Interviewer: The target is a bacterial TPM domain-containing protein: MRQALLVLLVCLCLPSAADAQRLHKEKWYQEQWCSEHGGQAEVVLSDSTRADCITATHAVEHDFGPKWAEAIGQALYYSLQTGKRAGIVLILEDQRDRVYWLRLNSTIQHFKLPIDTWAIGAGAVN

The starting antibody Fv is: VH: EVQLVQSGAEVKKPGESLKISCKGSGYDFSNSSIGWVRQMPGKGLEWMGMISLVISKIYYSEKFKVQVTISADKSISTAYLQWSSLKASDTAMYYCAREYVYQGKYESYWGQGTLVTVSS VL: DIVMTQTPLSLSVTPGQPASISCRSSQSLLLASGYSYLHWYLQKPGQSPQLLIYEASNRASGVPDRFSGSGSGTDFTLKISRVEAEDVGVYYCMQDYQVPITFGQGTKVEIK

Here is the predicted structure of the unmutated complex.
Amino acid sequence: MRQALLVLLVCLCLPSAADAQRLHKEKWYQEQWCSEHGGQAEVVLSDSTRADCITATHAVEHDFGPKWAEAIGQALYYSLQTGKRAGIVLILEDQRDRVYWLRLNSTIQHFKLPIDTWAIGAGAVN
Amino acid sequence: EVQLVQSGAEVKKPGESLKISCKGSGYDFSNSSIGWVRQMPGKGLEWMGMISLVISKIYYSEKFKVQVTISADKSISTAYLQWSSLKASDTAMYYCAREYVYQGKYESYWGQGTLVTVSS
Amino acid sequence: DIVMTQTPLSLSVTPGQPASISCRSSQSLLLASGYSYLHWYLQKPGQSPQLLIYEASNRASGVPDRFSGSGSGTDFTLKISRVEAEDVGVYYCMQDYQVPITFGQGTKVEIK
Repeated sequence: MRQALLVLLVCLCLPSAADAQRLHKEKWYQEQWCSEHGGQAEVVLSDSTRADCITATHAVEHDFGPKWAEAIGQALYYSLQTGKRAGIVLILEDQRDRVYWLRLNSTIQHFKLPIDTWAIGAGAVN
Repeated sequence: EVQLVQSGAEVKKPGESLKISCKGSGYDFSNSSIGWVRQMPGKGLEWMGMISLVISKIYYSEKFKVQVTISADKSISTAYLQWSSLKASDTAMYYCAREYVYQGKYESYWGQGTLVTVSS
Repeated sequence: DIVMTQTPLSLSVTPGQPASISCRSSQSLLLASGYSYLHWYLQKPGQSPQLLIYEASNRASGVPDRFSGSGSGTDFTLKISRVEAEDVGVYYCMQDYQVPITFGQGTKVEIK
């Protein structure tokens, strides 16, 4: 009984294989997109937070699909801090991630949030 | 309350250098972009370039990239447009403009303009 | 570079009559969010340009409601429902979808 509990605790601390199955790290996508859009990546702001990409027109958050809701708050905050338009690049590594793209844009459109969006990755291809 | 005040009119000869200024007030200068627009006599508006003060990155129109230098001094809330060697074809009105997003609204404010006359 | 084409380049209007100015971009200014990065400016004689309409259809602060903007993507229209003497000047469309920022050629509006 005590050994089974210790095994269960160790198993609960380990990431699942599904969590480790990213094609690329977020930073890989961020650096590519930010460079292509003439921006500067990983900008440290006066409050010591870090914006993922600042372009001529936008402060842009990069997140994987499942973090679509969290990206909304981050994008709006960095827009507030920089005076630039809020942007989200949503990373869709697979067709199954397209549900997050739909959730993101339907939420933005319904509430008329001032956020521009882009999709990238293998799941973004039509 | 937001104001962009430009330096005064300039009369110059070909070959001379010039640095004109645009001082911002009534807002956080570091939290915006300052663009420069040329208007030749009787002509339309031409975007020359801009500086993003958040990241101190400068974007030039290809036409102007080697002809002018854009810079800023955040400590005195001032942006600059500079020529190393003026030509008669530089005779124009030069505007600075501030653009930023506030509460999801696009805002744009322009300086009064600096008339630059280059003649022998 | 995104080319902005205005028509007409000149417009002579009887006071109280409507006016319409067209702007066409060489590529779409529309993002997935539904915003179009097209703005309209008025430069009155002897003055700096001033913002009239932002993001195709939103009036800037203090702009009378006789000014309206419409369109999306590549085709945009500015309308003045009843032209007044104070509306004379040159109207410019401008895109900030990408750098370099570009302006239309301008439309001169005058009273006949």

Designer: All structures and binding changes here are a model's predictions, not observations.

Interviewer: Numbering sequentially along the heavy (H:) and light (L:) chains, the first step is H:Y100H with L:A32R. True or false: binding weakens.

Designer: False; predicted binding improves, and this becomes the template, our best design so far. H:H100 rests against target G83 as the tyrosine did, while the longer L:R32 keeps target W101 and also reaches N105. Neither change can be credited alone.

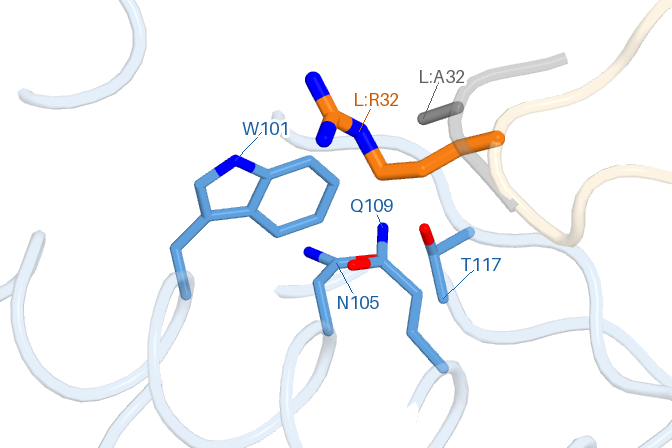
L:A32R near target W101 and N105, with the old side chain gray, the new orange and target residues blue. These views use one predicted model apiece and draw its polar contacts as dashes; the text follows the consensus of the predictions, so the two can differ.

Interviewer: Would H:Y59A with L:Y35F tighten or loosen the grip?

Designer: Loosen it greatly, the model says. H:Y59 lies against target A56 and hydrogen-bonds to the G38 and A56 backbones, which alanine's side chain cannot do. L:Y35 contacts target P114. The variant has no reliable pose, so the cause is uncertain.

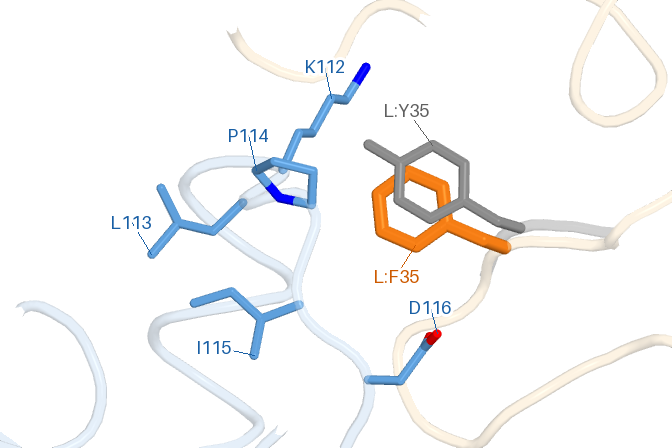
L:Y35F near target L113 and P114.

Interviewer: Does L:L31G lose or gain affinity?

Designer: It gains predicted affinity and becomes the template. Leucine pressed against target D116; glycine only grazes it. L:R32 leaves target W101 and bonds to D116 through its backbone, while L:S33 meets target I115 and H:Y102 meets target L80. Less bulk may let the loop settle closer.

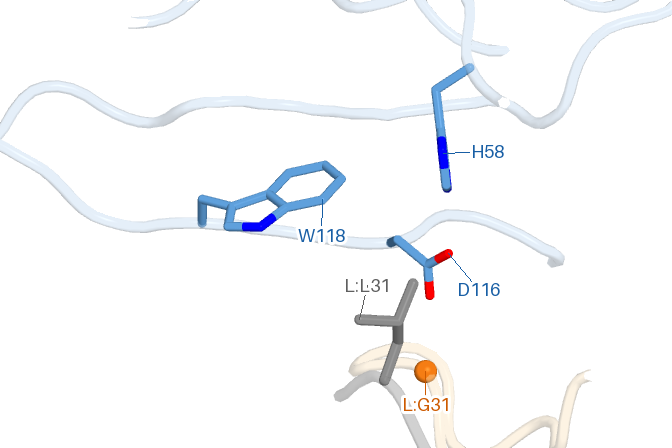
L:L31G near target D116 and W118.

Interviewer: How would H:I55T with L:I101F change engagement?

Designer: It strengthens modelled engagement, and both changes carry forward. H:T55 keeps isoleucine's contacts with target Q40, V43 and I54. L:F101 reaches target T57, where isoleucine had no steady contact. That may offset contacts lost by H:K57, H:Y102 and L:V99, though neither change is isolated.

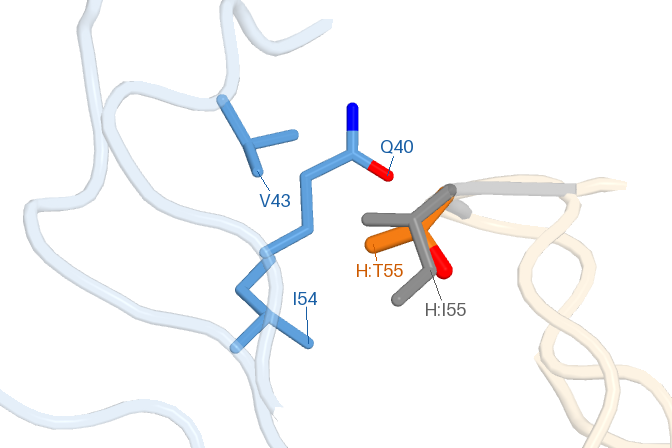
H:I55T near target Q40, V43 and I54.

Interviewer: Is L:S33F harmful or helpful?

Designer: Harmful, by the prediction. Serine hydrogen-bonds to target D116 through both backbone and hydroxyl. Phenylalanine instead lies against target N105, I108 and Q109, apparently a poor exchange for those bonds.

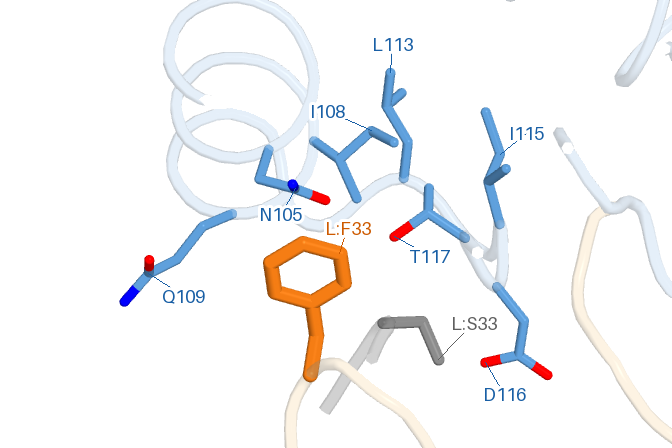
L:S33F near target I108, Q109 and D116.

Interviewer: If we swap in H:S33D and H:V54S, does the binder hold on differently?

Designer: Yes, its predicted hold is far weaker. H:D33 turns a hydrogen bond with target K84 into a salt bridge, and H:S54 still touches target T82. However, H:Y59 and L:Y35 lose their bonds to the backbones of target G38 and K112. Those losses, or losing valine's nonpolar surface, may outweigh the charge pairing.

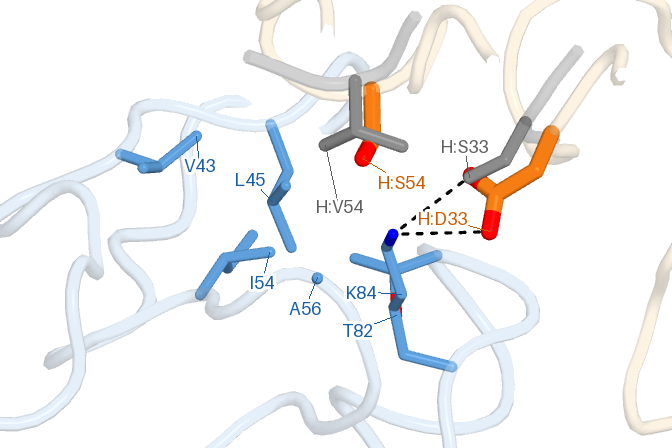
H:V54S and H:S33D near target T82 and K84.

Interviewer: True or false: L:R32S binds less well than the template.

Designer: False; it is predicted to bind better and becomes the template. Serine gives up target N105 but keeps the backbone bond to D116 and adds hydrogen bonds to T117's backbone and side chain. A short hydroxyl seems to suit this strand. L:V99 also regains target A56.

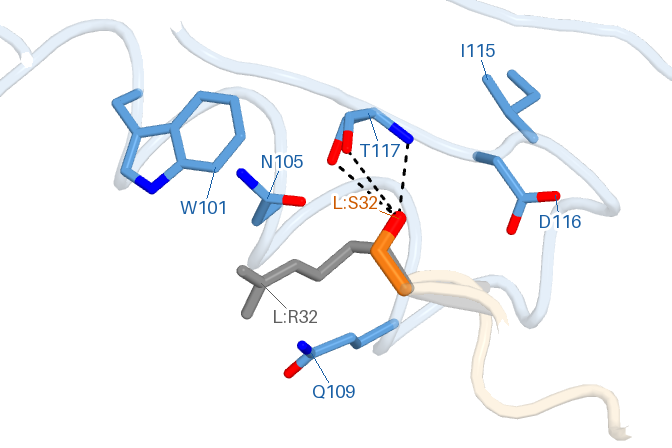
L:R32S near target N105, D116 and T117.

Interviewer: Would L:S33M with L:Y37W tighten or loosen the grip?

Designer: Loosen it sharply, in the model. Methionine moves to target I108 and Q109, and tryptophan trades target R85 and D116 for H58. Both positions lose their D116 bonds, and L:S32 and L:Y35 lose bonds too, suggesting that extra bulk unseats the loop.

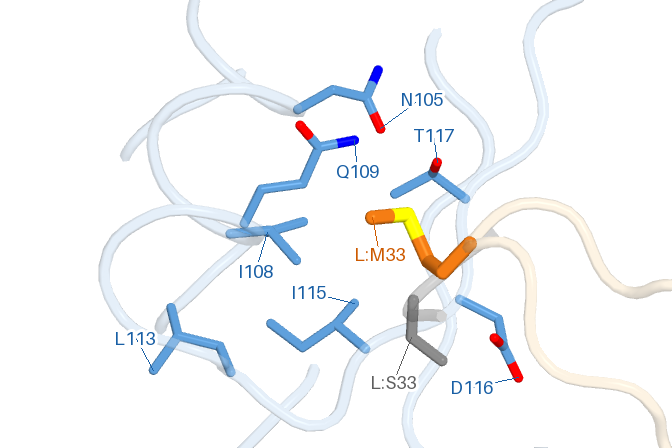
L:S33M near target I108, Q109 and D116.

Interviewer: Does L:S33K lose or gain affinity?

Designer: It loses predicted affinity. Lysine bonds to target N105 and touches I108 but abandons D116. L:S32 gains a bond to target D116 while losing one to T117. As with phenylalanine, longer reach seems not to replace serine's bonds.

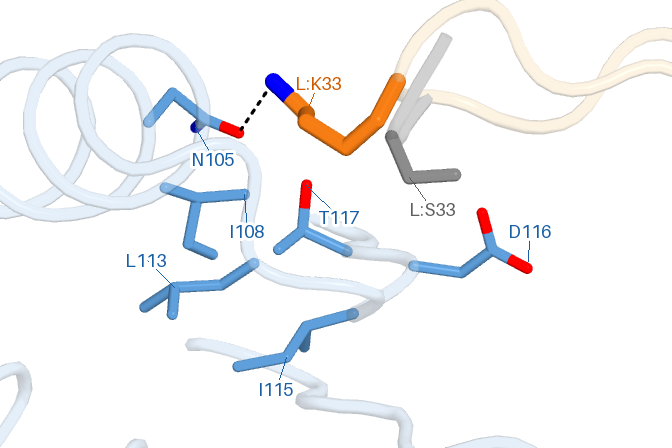
L:S33K near target N105, I108 and D116.

Interviewer: How would H:V54Y with L:S32N change engagement?

Designer: It greatly weakens computed engagement. In the template, H:V54 sits against target T82, and L:S32 bonds to target D116 and T117. Either larger replacement might crowd its site, but there is no dependable pose to show it.

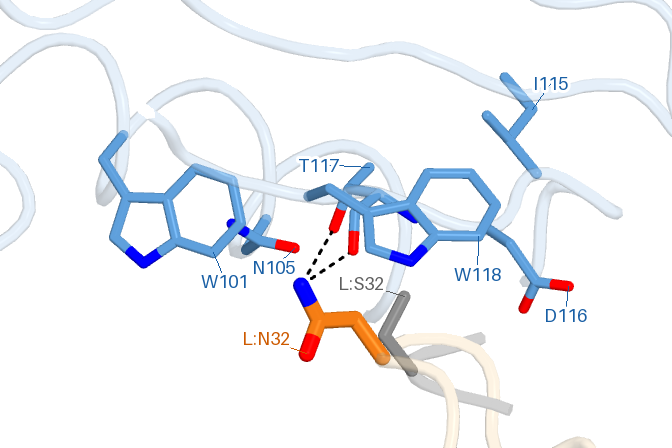
L:S32N near target D116 and T117.

Interviewer: Is H:I58P harmful or helpful?

Designer: Neither, apparently; predicted binding is about the same, so the template stays. Neither isoleucine nor proline makes steady contact with the target here.

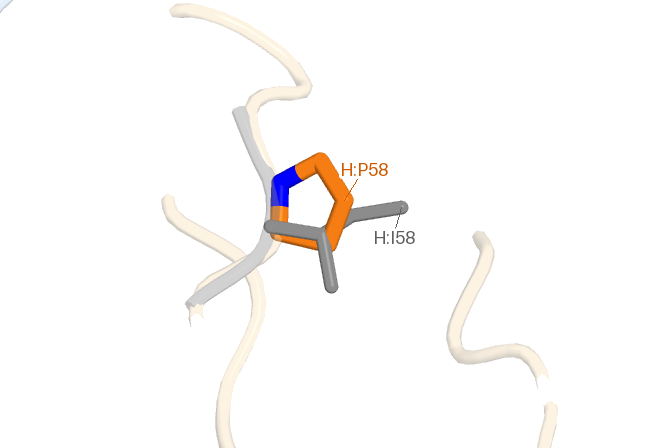
H:I58P, with no target residue near enough to draw.

Interviewer: If we swap in L:Y37A, does the binder hold on differently?

Designer: Yes, it loses much of its modelled hold, and the pose changes. Tyrosine lies against target R85 and D116 and hydrogen-bonds to D116. Alanine makes no lasting contact, so an anchor is probably gone.

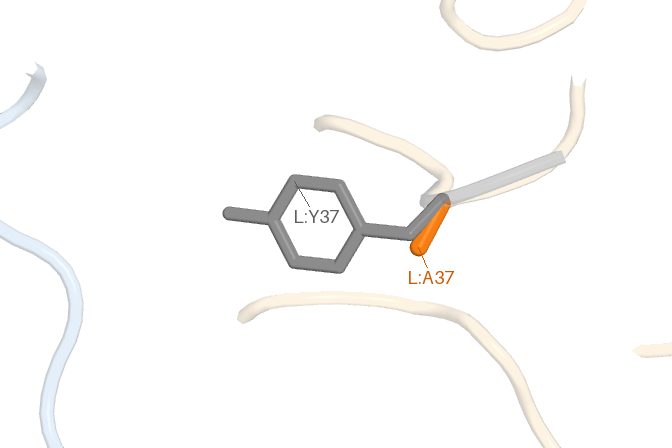
L:Y37A, with the old binder laid onto the new pose and no target residue near enough to draw.

Interviewer: True or false: H:S32N with L:S33K binds less well than the template.

Designer: True, far less well by the prediction. Lysine again forfeits the bonds to target D116, and L:S32 loses one to target T117. H:N32 only brushes target T82, as serine did, so the contacts don't explain why the pair fares worse than lysine alone.

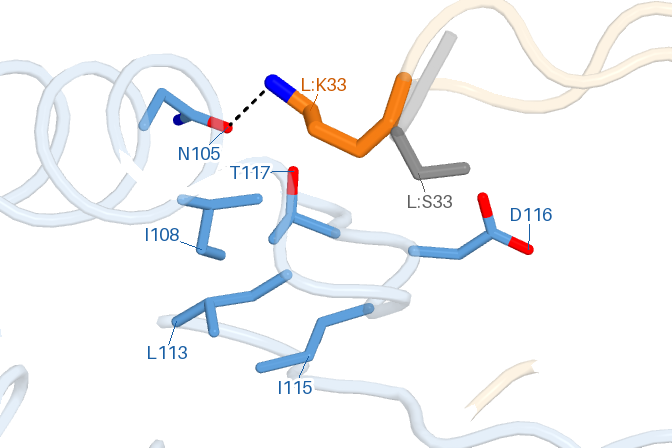
L:S33K near target N105, D116 and T117.

Interviewer: Would H:N31K tighten or loosen the grip?

Designer: Neither, the model suggests, so the template stays. Asparagine skims target Q81, T82 and G83, while lysine settles against Q81, a contact that seems to add little.

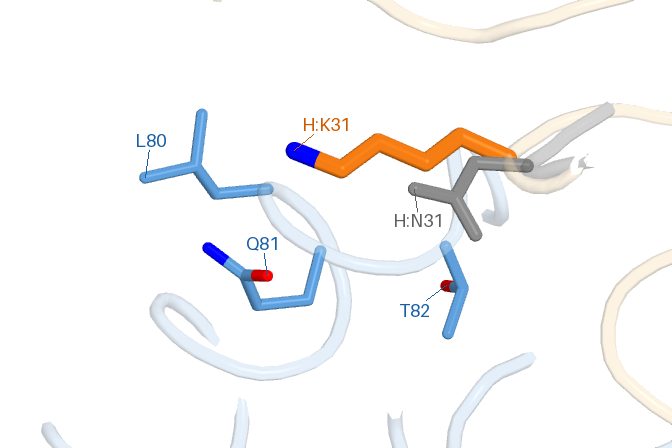
H:N31K near target Q81 and T82.

Interviewer: Does H:N31S with H:H100Y lose or gain affinity?

Designer: Neither is predicted, and the template is unchanged. H:S31 just grazes target T82, and the restored H:Y100 meets target G83 as histidine does. Either ring appears acceptable.

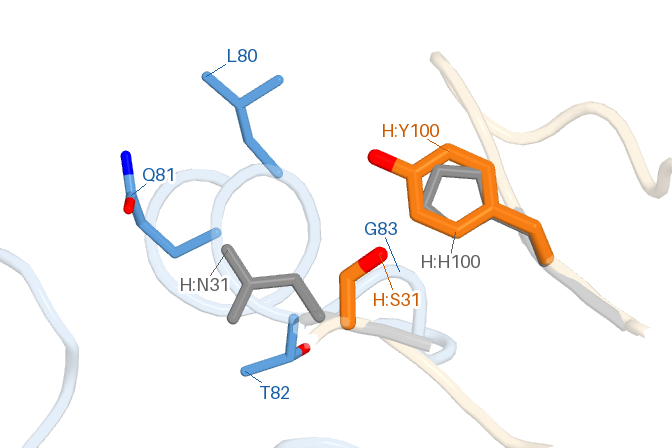
H:N31S and H:H100Y near target T82 and G83.

Interviewer: How would H:V101R change engagement?

Designer: It leaves modelled engagement about the same, so valine stays. The backbone-to-backbone bond with target G83 survives, as does contact with K84. Arginine adds packing against target G83 and R85, and H:K57 gains target G39 and Q40, but repulsion from R85's positive charge may cancel any benefit.

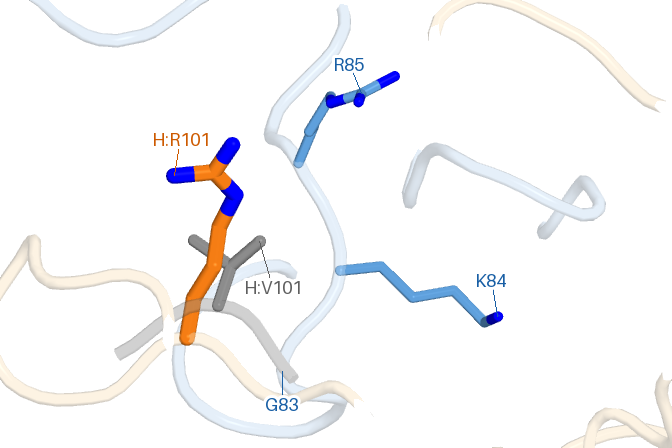
H:V101R near target G83, K84 and R85.

Interviewer: Is L:Y37T harmful or helpful?

Designer: Very harmful to predicted binding. Tyrosine's contacts with target R85 and D116 vanish, L:Y35 loses its bond to target K112, and L:V99 leaves target A56. Threonine has a hydroxyl but is probably too short to use it here.

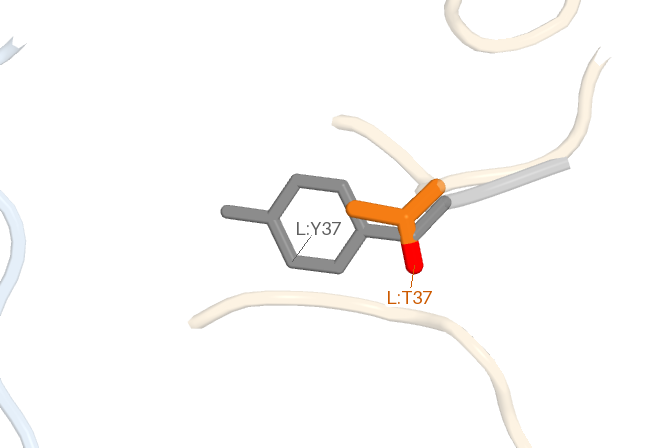
L:Y37T, with the old binder laid onto the new pose and no target residue near enough to draw.

Interviewer: Which design is best overall?

Designer: The template carrying H:I55T, H:Y100H, L:L31G, L:A32S and L:I101F. It is predicted to bind far better than the start, with a confidently modelled interface: VH: EVQLVQSGAEVKKPGESLKISCKGSGYDFSNSSIGWVRQMPGKGLEWMGMISLVTSKIYYSEKFKVQVTISADKSISTAYLQWSSLKASDTAMYYCAREHVYQGKYESYWGQGTLVTVSS VL: DIVMTQTPLSLSVTPGQPASISCRSSQSLLGSSGYSYLHWYLQKPGQSPQLLIYEASNRASGVPDRFSGSGSGTDFTLKISRVEAEDVGVYYCMQDYQVPFTFGQGTKVEIK

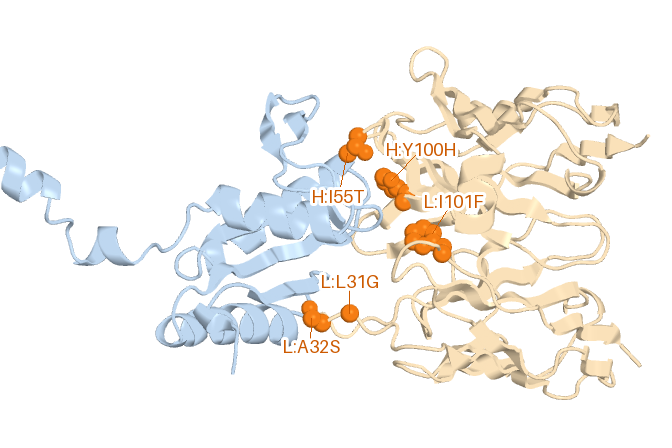
The final complex, with the target pale blue, the binder pale orange and side chains differing from the start as orange spheres.

Interviewer: What does this target want from a binder?

Designer: The predictions favor a CDR-L1 loop that hydrogen-bonds closely to the target strand at D116 and T117. That means glycine at L:31, serines at L:32 and L:33, and tyrosine at L:37 for both reach and a hydroxyl. Nearby, L:Y35 contacts target K112 and P114, and acidic L:D96 pairs with target R85.

In the favored design, H:S33 and H:S52 bond to target K84, H:V101's backbone bonds to target G83, and H:Y59 bonds to target G38 and A56. H:T55 lies against target Q40, V43 and I54, while nonpolar H:V54, L:V99 and L:F101 cover target T82, A56 and T57 respectively. The separate contributions of these contacts are unresolved. H:31, H:58, H:100 and the H:101 side chain appear to tolerate the changes tried.

The predictions argue against long or bulky residues at L:33 and against shortening L:Y37. Changes at H:33, H:54, H:59 and L:35 deserve caution, though they fare badly in pairs and are never tried alone. Above all, the model favors preserving the hydrogen bonds to target D116 over trading them for contacts farther away.